# Nanobody interface with a phage protein

Target, a phage protein (possibly a single domain of it): MVGISMRDTERNILNIFKTLFDEYTLSNQRALLEIERNHHGYLSINFLHYHDSYKTNNKLVQIHEINPDIHERIKNLIIEVLRGHRKIKKGA

Starting nanobody (VHH): QLQLVESGGGLVQAGGSLRLSCTASGFFLLMGWFRQGPGKEREFVASIIVFVGFTYYADSVKGRFTISRDNAKNTLYLQMNSLKSEDTAVYYCAASEYVRLLEAYKASHYQYWGKGTRVTVSS

Predicted structure:
């Protein structure tokens, strides 16, 4: 390894973002996909889905690096939403 | 403190080539190049989403410039071929700790900026 060291959870979130980015570019859903690094250096993926059936016309789903137990489940949820197969459940 | 350091600028004849480099002191999620010509506003040149590898180019440089990144060296490159006098500018490396897909062309999306490297294209 030459250069900068990376946490396993950081690498996992980046791999998830790459997968979601590919799905996002193929999707016809109204959505925003974003990844950010907070002031402690941890990553979060933000996904905002727009649909008129939501009370506020949108729902936010996040994947935080520091919550690895839910990474795969939430990744799969976002993929299904981008493919038009489901909507985000009430829970915000 | 996070820093971006550009190098590789200089004087080149029209039709020539230059390769710009930008070495970063931290991990960024989006990196790019902007330029400011004499009497002009700073304008977008190219950007790359780090680790995903997806690239964006201004129409004025497509086919002539190539953005790339060496992740191991944390270094961003801009290969500039078929240079024209209108490419004369100070070139700035820019970076962001977030990626919002519709905003990558905008200078306001980038939080970190290098001091710039001057490129002069003579006819």
């Amino acid at each position: 390894m030459v250069g900068i060291s990376m946490r396993d959870t950081e690498r996992n979130i980046l791999n998830i973002f790459k997968t979601l980015f590919d799905e996002y570019t193929l999707s016809n859903q109204r959505a925003l996909l974003e990844i950010e690094r907070n002031h402690h250096g941890y990553l979060s993926i933000n996904f905002l889905h727009y649909h008129d059936s939501y009370k506020t016309n949108n729902k936010l789903v996040q994947i935080h690096e520091i919550n690895p137990d839910i990474h795969e489940r939430i990744k799969n949820l976002i993929i299904e939403v981008l493919r038009g197969h489901r909507k985000i459940k009430k829970g915000a | 403190q996070l820093q971006l350091v550009e190098s590789g600028g200089g004087l080149v004849q029209a039709g020539g080539s230059l390769r710009l480099s930008c070495t970063a002191s931290g991990f960024f999620l989006l990196m790019g190049w902007f330029r400011q010509g004499p009497g002009k506003e700073r304008e977008f040149v190219a950007s790359i989403i780090v680790f995903v590898g997806f690239t964006y180019y201004a129409d004025s440089v497509k086919g002539r410039f190539t953005i790339s990144r060496d992740n191991a060296k944390n270094t961003l490159y801009l290969q500039m071929n078929s240079l024209k006098s209108e490419d004369t500018a100070v070139y700035y490396c820019a970076a962001s700790e977030y990626v919002r897909l519709l905003e990558a062309y905008k200078a306001s999306h980038y939080q970190y900026w290098g001091k710039g490297t001057r490129v002069t294209v003579s006819s």

The site on the target has a helical side and a strand side. The helical side presents Leu14, Phe17, Lys18, Phe21 and Tyr24, a mostly nonpolar surface. The strand side comprises Leu32 through Arg37, along with Leu43, and mixes aliphatic side chains with the charged Glu34, Glu36 and Arg37.

Residues are numbered sequentially along each chain, without an antibody numbering scheme. All structures and effects below come from a computational model and have not been checked by experiment. Each mutant is made from the baseline, the best design up to that point, and compared with it.

## The strand side

The first mutant changes nanobody Glu97 to Ala. Glu97 makes a backbone-to-backbone hydrogen bond with target Arg37. The substitution is predicted to leave the stability of the complex about the same, and the starting design remains the baseline. Ala97 makes the same bond, which suggests that the main chain matters more here than the glutamate side chain.

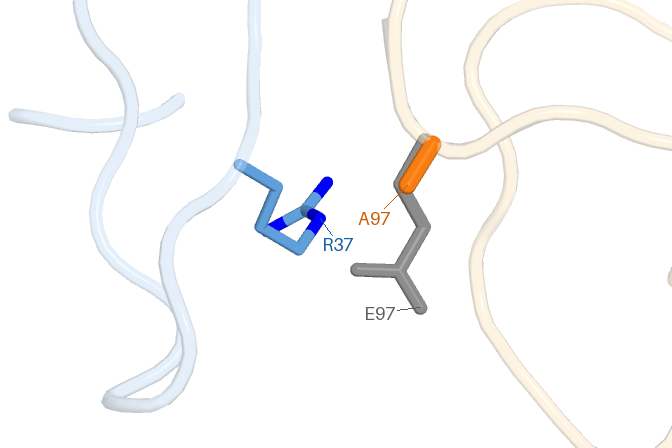
Glu97 to Ala beside target Arg37, with the old side chain in gray, the new one in orange and the target in blue. Each close-up shows one of several predicted models, with close polar atoms joined by dashes; the text follows the consensus of the predictions, so the two can differ.

The next mutant combines Leu29 to Arg with Tyr98 to Lys. Nanobody Leu29 rests against target Ile35, Glu36 and Leu43, and Tyr98 lies on target Glu36. The pair is predicted to destabilize the complex and is dropped. The model cannot place this mutant reliably, so its contacts are unknown. A charge pushed against Ile35 and Leu43 is a plausible cost, but the two substitutions cannot be separated.

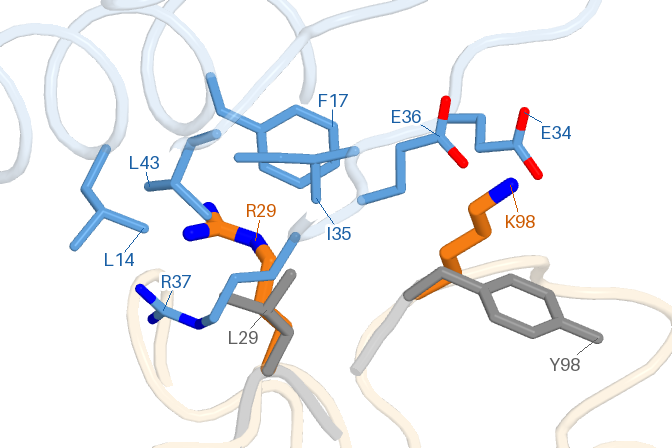
Leu29 to Arg and Tyr98 to Lys, overlaid on the baseline pose, with target residues including Ile35, Glu36 and Leu43.

Tyr98 to Phe removes only the hydroxyl from the nanobody ring that lies on target Glu36. Predicted stability hardly moves, and Tyr stays. Phe98 contacts target Glu34 and Glu36, so the ring appears to sit on the strand about as well without its hydroxyl.

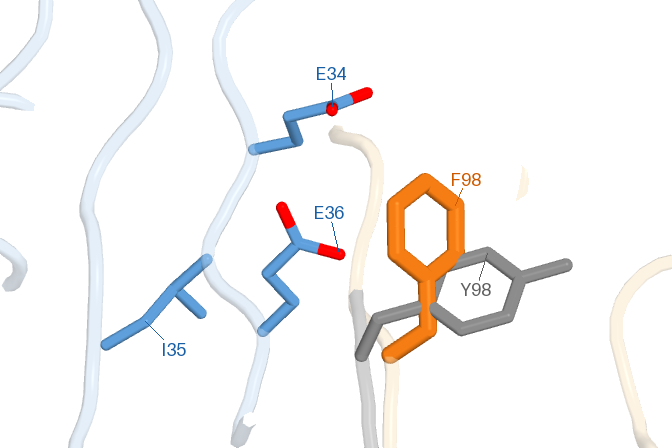
Tyr98 to Phe with target Glu34, Ile35 and Glu36.

## The helical side and its junction with the strand

Phe51 to Arg and Val52 to Tyr are made together. In the baseline, nanobody Phe51 touches target Met6 and Leu14, while Val52 meets target Phe17 and Lys18. This mutant is predicted to destabilize the complex and is set aside. It has no dependable pose. Arginine may be too polar for this surface, tyrosine may be too bulky for the space, or both.

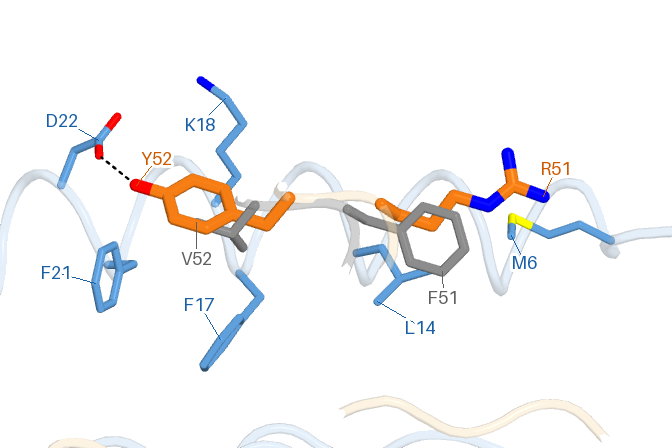
Phe51 to Arg and Val52 to Tyr with target Met6, Leu14, Phe17, Lys18, Phe21 and Asp22.

Another double mutant takes Val99 to Asn and Leu101 to Ile. Nanobody Val99 lies against target Ile35 and shares a backbone hydrogen bond with it. Leu101 reaches target Phe21, Tyr24 and Leu33, where the two sides of the site meet. The combination is predicted to destabilize the complex, so neither change is kept. Its binding geometry is uncertain. Asparagine could be a poor partner for the nonpolar Ile35, though the altered shape at 101 may also contribute.

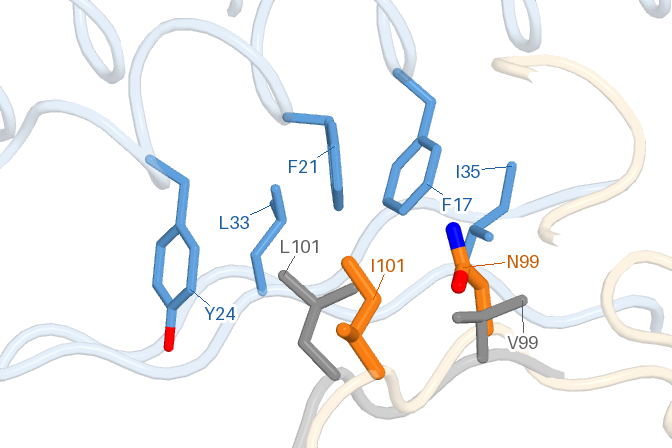
Val99 to Asn and Leu101 to Ile, overlaid on the baseline pose, with target Phe17, Phe21, Tyr24, Leu33 and Ile35.

Leu101 to Val shortens the nanobody side chain that sits among target Phe21, Tyr24 and Leu33. It is predicted to stabilize the complex greatly, and this mutant becomes the baseline. Val101 keeps those neighbors, adds target Phe17 and forms a backbone hydrogen bond with Leu33. Nanobody Leu102 also comes to rest on Tyr24. The smaller residue probably lets the loop settle closer, extending the backbone pairing along the target strand while still filling the aromatic pocket.

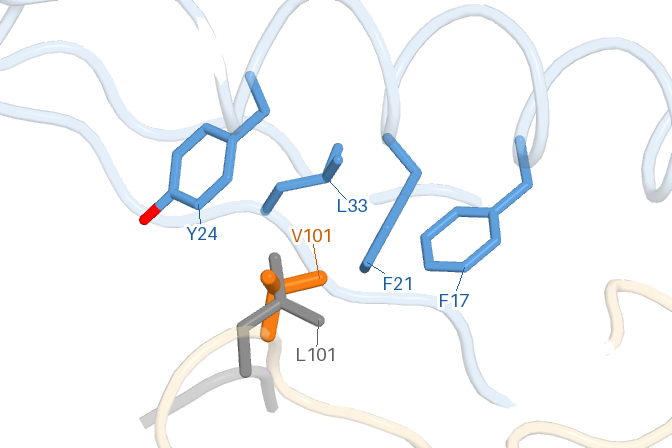
Leu101 to Val with target Phe17, Phe21, Tyr24 and Leu33.

## The strand glutamates and the aromatic patch

Phe27 to Tyr is paired with Arg100 to Glu. Nanobody Phe27 only grazes target Arg37, whereas Arg100 lies on target Leu32 and forms a salt bridge with Glu34. Together they are predicted to destabilize the complex severely, and both are discarded. No reliable pose emerges. Repulsion between the new glutamate and target Glu34 is a natural explanation, although the charge reversal is not tested alone.

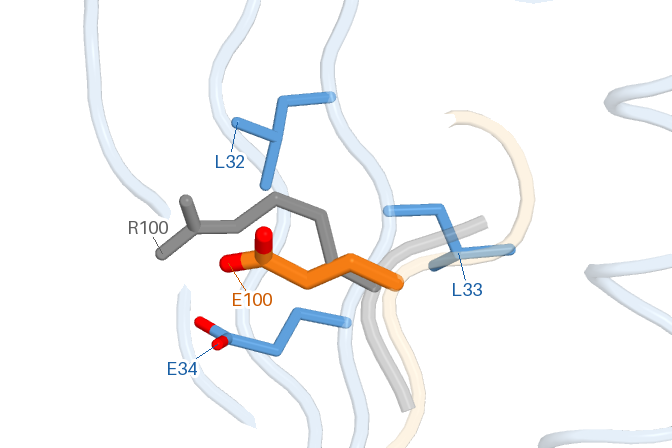
Arg100 to Glu, overlaid on the baseline pose, with target Leu32, Leu33 and Glu34.

Ile49 to Thr puts a smaller, more polar residue where the nanobody touches target Phe21. The change is predicted to destabilize the complex strongly, so Ile remains. The model gives no trustworthy placement from which to read the cause. Isoleucine may provide nonpolar bulk near Phe21, or it may support the nanobody loop that faces the helical side.

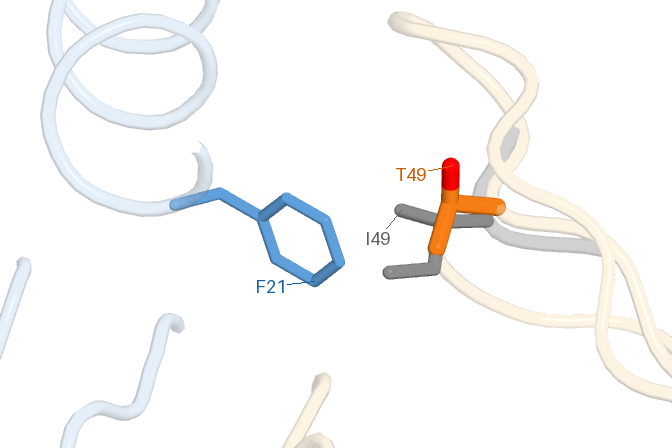
Ile49 to Thr, overlaid on the baseline pose, with target Phe21.

Val101 to Ile adds one carbon to the nanobody residue that contacts target Phe17, Phe21, Tyr24 and Leu33 and bonds to the Leu33 backbone. It is predicted to destabilize the complex, and Val is retained. Ile101 keeps all of these interactions, so the contacts do not explain the loss. With both Leu and Ile behind Val, the pocket seems to prefer the smaller side chain. This mutant also differs from the earlier Asn99 and Ile101 mutant only at position 99, which points to Asn99 as the source of that uncertain pose.

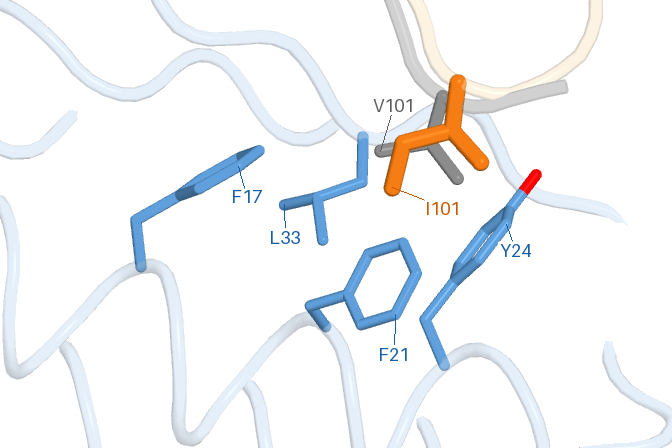
Val101 to Ile with target Phe17, Phe21, Tyr24 and Leu33.

Tyr98 to Asn replaces a nanobody ring that now spans target Glu34 and Glu36. The substitution is predicted to destabilize the complex and is not carried forward. Asn98 touches only Glu36, and is probably too short to cover both glutamates as Tyr and Phe can.

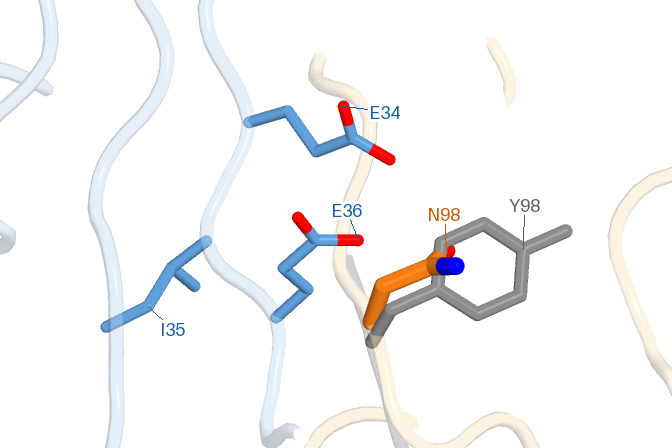
Tyr98 to Asn with target Glu34, Ile35 and Glu36.

Phe27 to Gln comes together with Tyr98 to Arg. Nanobody Phe27 brushes target Arg37, and Tyr98 covers target Glu34 and Glu36. The pair is predicted to stabilize the complex, and both substitutions enter the baseline. Arg98 still lies across both glutamates and adds a salt bridge with Glu34. Gln27 makes only glancing contact with target Ile4 and Arg37, and nanobody Val52 picks up target Phe21. A long, positive side chain suits the acidic patch, but this mutant alone cannot assign the gain to it.

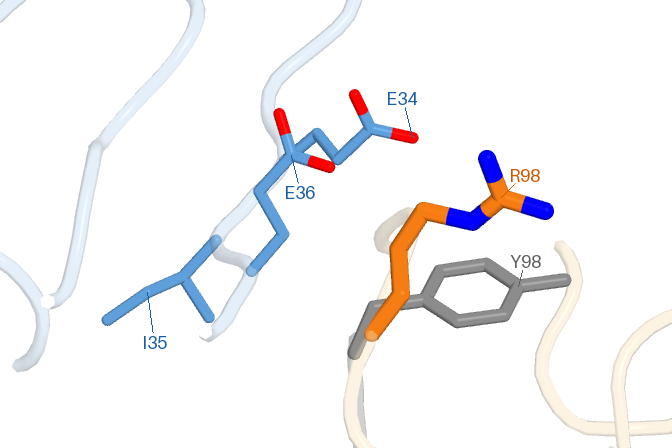
Tyr98 to Arg with target Glu34, Ile35 and Glu36.

Glu97 to Gln removes the charge from the nanobody residue whose backbone pairs with target Arg37. No appreciable change in stability is predicted, and Glu stays. Gln97 keeps the backbone bond, makes a further hydrogen bond to Arg37 and rests against it. The extra contacts bring no evident benefit, consistent with the indifference to alanine at this position.

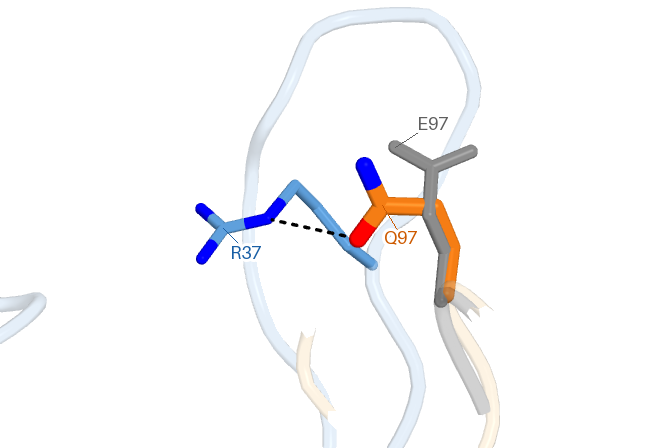
Glu97 to Gln with target Arg37.

## The helical side and the rim

Val52 to Leu lengthens the nanobody side chain facing target Phe17, Lys18 and Phe21. This is predicted to stabilize the complex, and Leu52 joins the baseline. It touches the same target residues, while nanobody Ile49 loses its contact with Phe21. No new partner accounts for the gain, but leucine may fill the space against the helix more completely. The result also suggests that the sensitivity of position 49 involves more than its direct contact with Phe21.

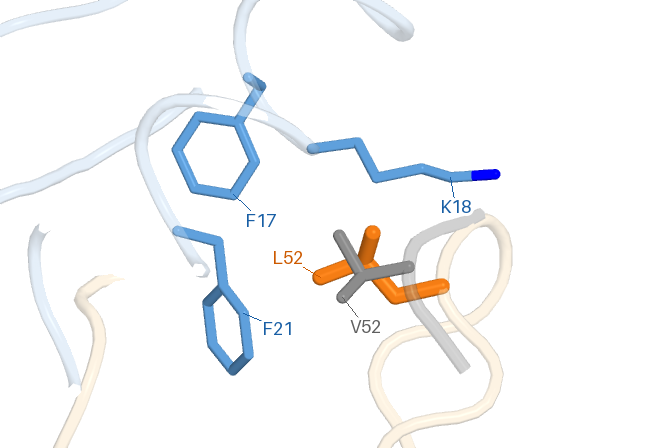
Val52 to Leu with target Phe17, Lys18 and Phe21.

Gln27 to Phe is combined with Ala107 to Gln. Nanobody Gln27 just reaches target Arg37, and Ala107 has no persistent contact with the target. The complex is predicted to be about as stable as before, so the baseline holds. Phe27 leans on target Met1, and Gln107 finds no lasting partner. Both positions appear peripheral.

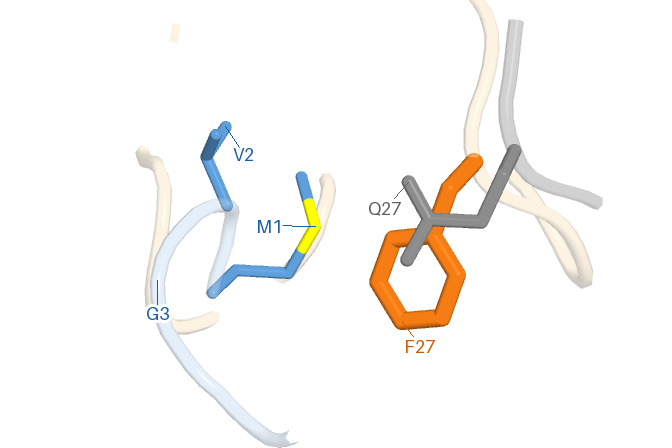
Gln27 to Phe with target Met1, Val2 and Gly3.

Gln27 to Phe is then made alone, again replacing a residue that skims target Arg37. The predicted effect is neutral, and Gln is kept. Phe27 makes the same faint contact with Arg37. Since restoring the original residue costs so little, Arg98 probably supplies the gain seen when positions 27 and 98 change together.

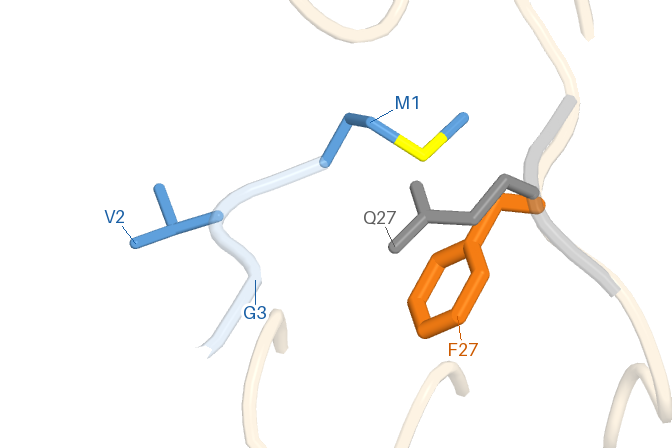
Gln27 to Phe near target Met1, Val2 and Gly3.

Phe51 to Gln swaps an aromatic ring for a polar amide where the nanobody now meets target Leu14, Phe17 and Ile35. It is predicted to destabilize the complex by a large margin, and Phe stays. Gln51 touches target Met6 and Leu14 but loses Phe17 and Ile35. Nearby, nanobody Leu52 trades target Phe21 for Leu14, and nanobody Phe54 gains target Lys18. The ring likely fills a nonpolar gap between helix and strand, which would also fit the earlier result for the mutant containing Arg51.

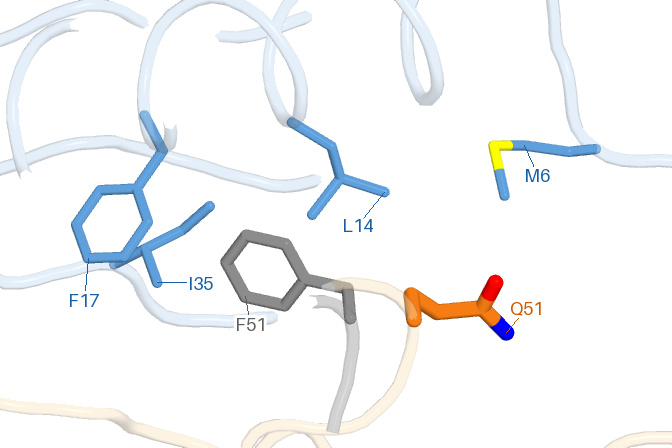
Phe51 to Gln with target Met6, Leu14, Phe17 and Ile35.

Gln27 to Phe is also paired with Tyr110 to Phe. Nanobody Gln27 lightly touches target Arg37, and Tyr110 makes no consistent target contact. The mutant is predicted neither to stabilize nor to destabilize the complex noticeably, and it is not adopted. Phe27 only grazes Arg37 and Phe110 has no steady partner, so both probably lie outside the core of the interface.

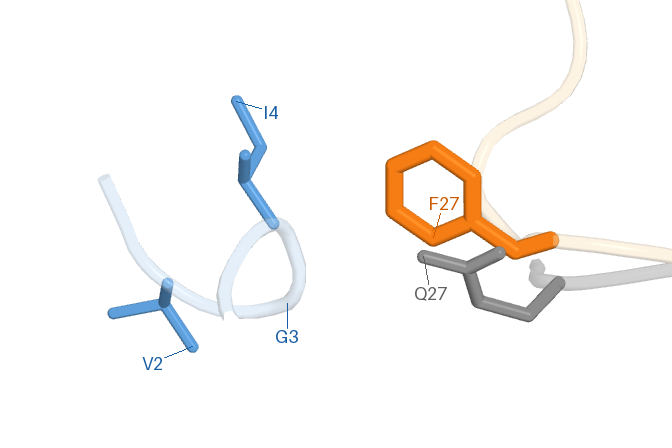
Gln27 to Phe with target Val2, Gly3 and Ile4.

## The whole interface

The best design carries Phe27 to Gln, Val52 to Leu, Tyr98 to Arg and Leu101 to Val. Together these are predicted to stabilize the complex greatly relative to the starting nanobody, and the modelled interface is well defined.

Final nanobody: QLQLVESGGGLVQAGGSLRLSCTASGQFLLMGWFRQGPGKEREFVASIIVFLGFTYYADSVKGRFTISRDNAKNTLYLQMNSLKSEDTAVYYCAASERVRVLEAYKASHYQYWGKGTRVTVSS

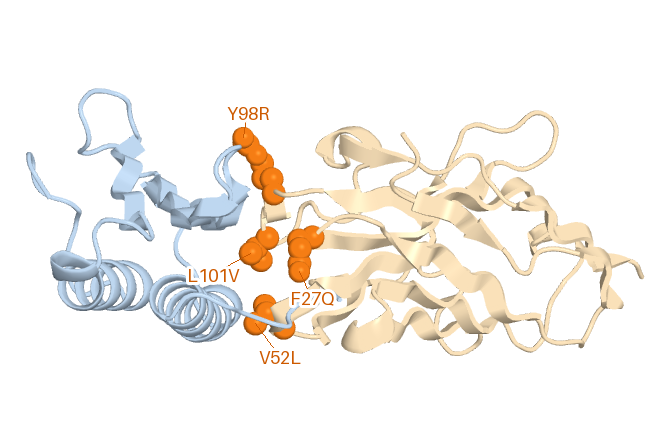
The whole final complex, with the target in pale blue, the nanobody in pale orange and the side chains that differ from the start as orange spheres.

On the helical side, the predictions favor nonpolar side chains of well-matched size. Nanobody Phe51 bridges target Leu14, Phe17 and Ile35. Leu52 covers target Phe17, Lys18 and Phe21, with nanobody Phe54 also on Phe21. At the junction, the small Val101 fits among the target's aromatic rings, and nanobody Leu102 rests on target Tyr24.

On the strand side, they favor backbone pairing and positive charge. Nanobody positions 97, 99 and 101 bond to the main chain of target Arg37, Ile35 and Leu33, respectively, while nanobody Leu29 and Val99 give Ile35 nonpolar cover. In the final model, Arg98 forms salt bridges with target Glu34 and Glu36, and Arg100 forms one with Glu34.

Positions 27 and 97 tolerate some variety, as 107 and 110 appear to. The predictions argue against polar replacements at 49 and 51, a short side chain at 98, and residues larger than valine at 101. With less certainty, because the evidence comes from double mutants, they also disfavor a charge at 29, a polar residue at 99 and an acidic one at 100.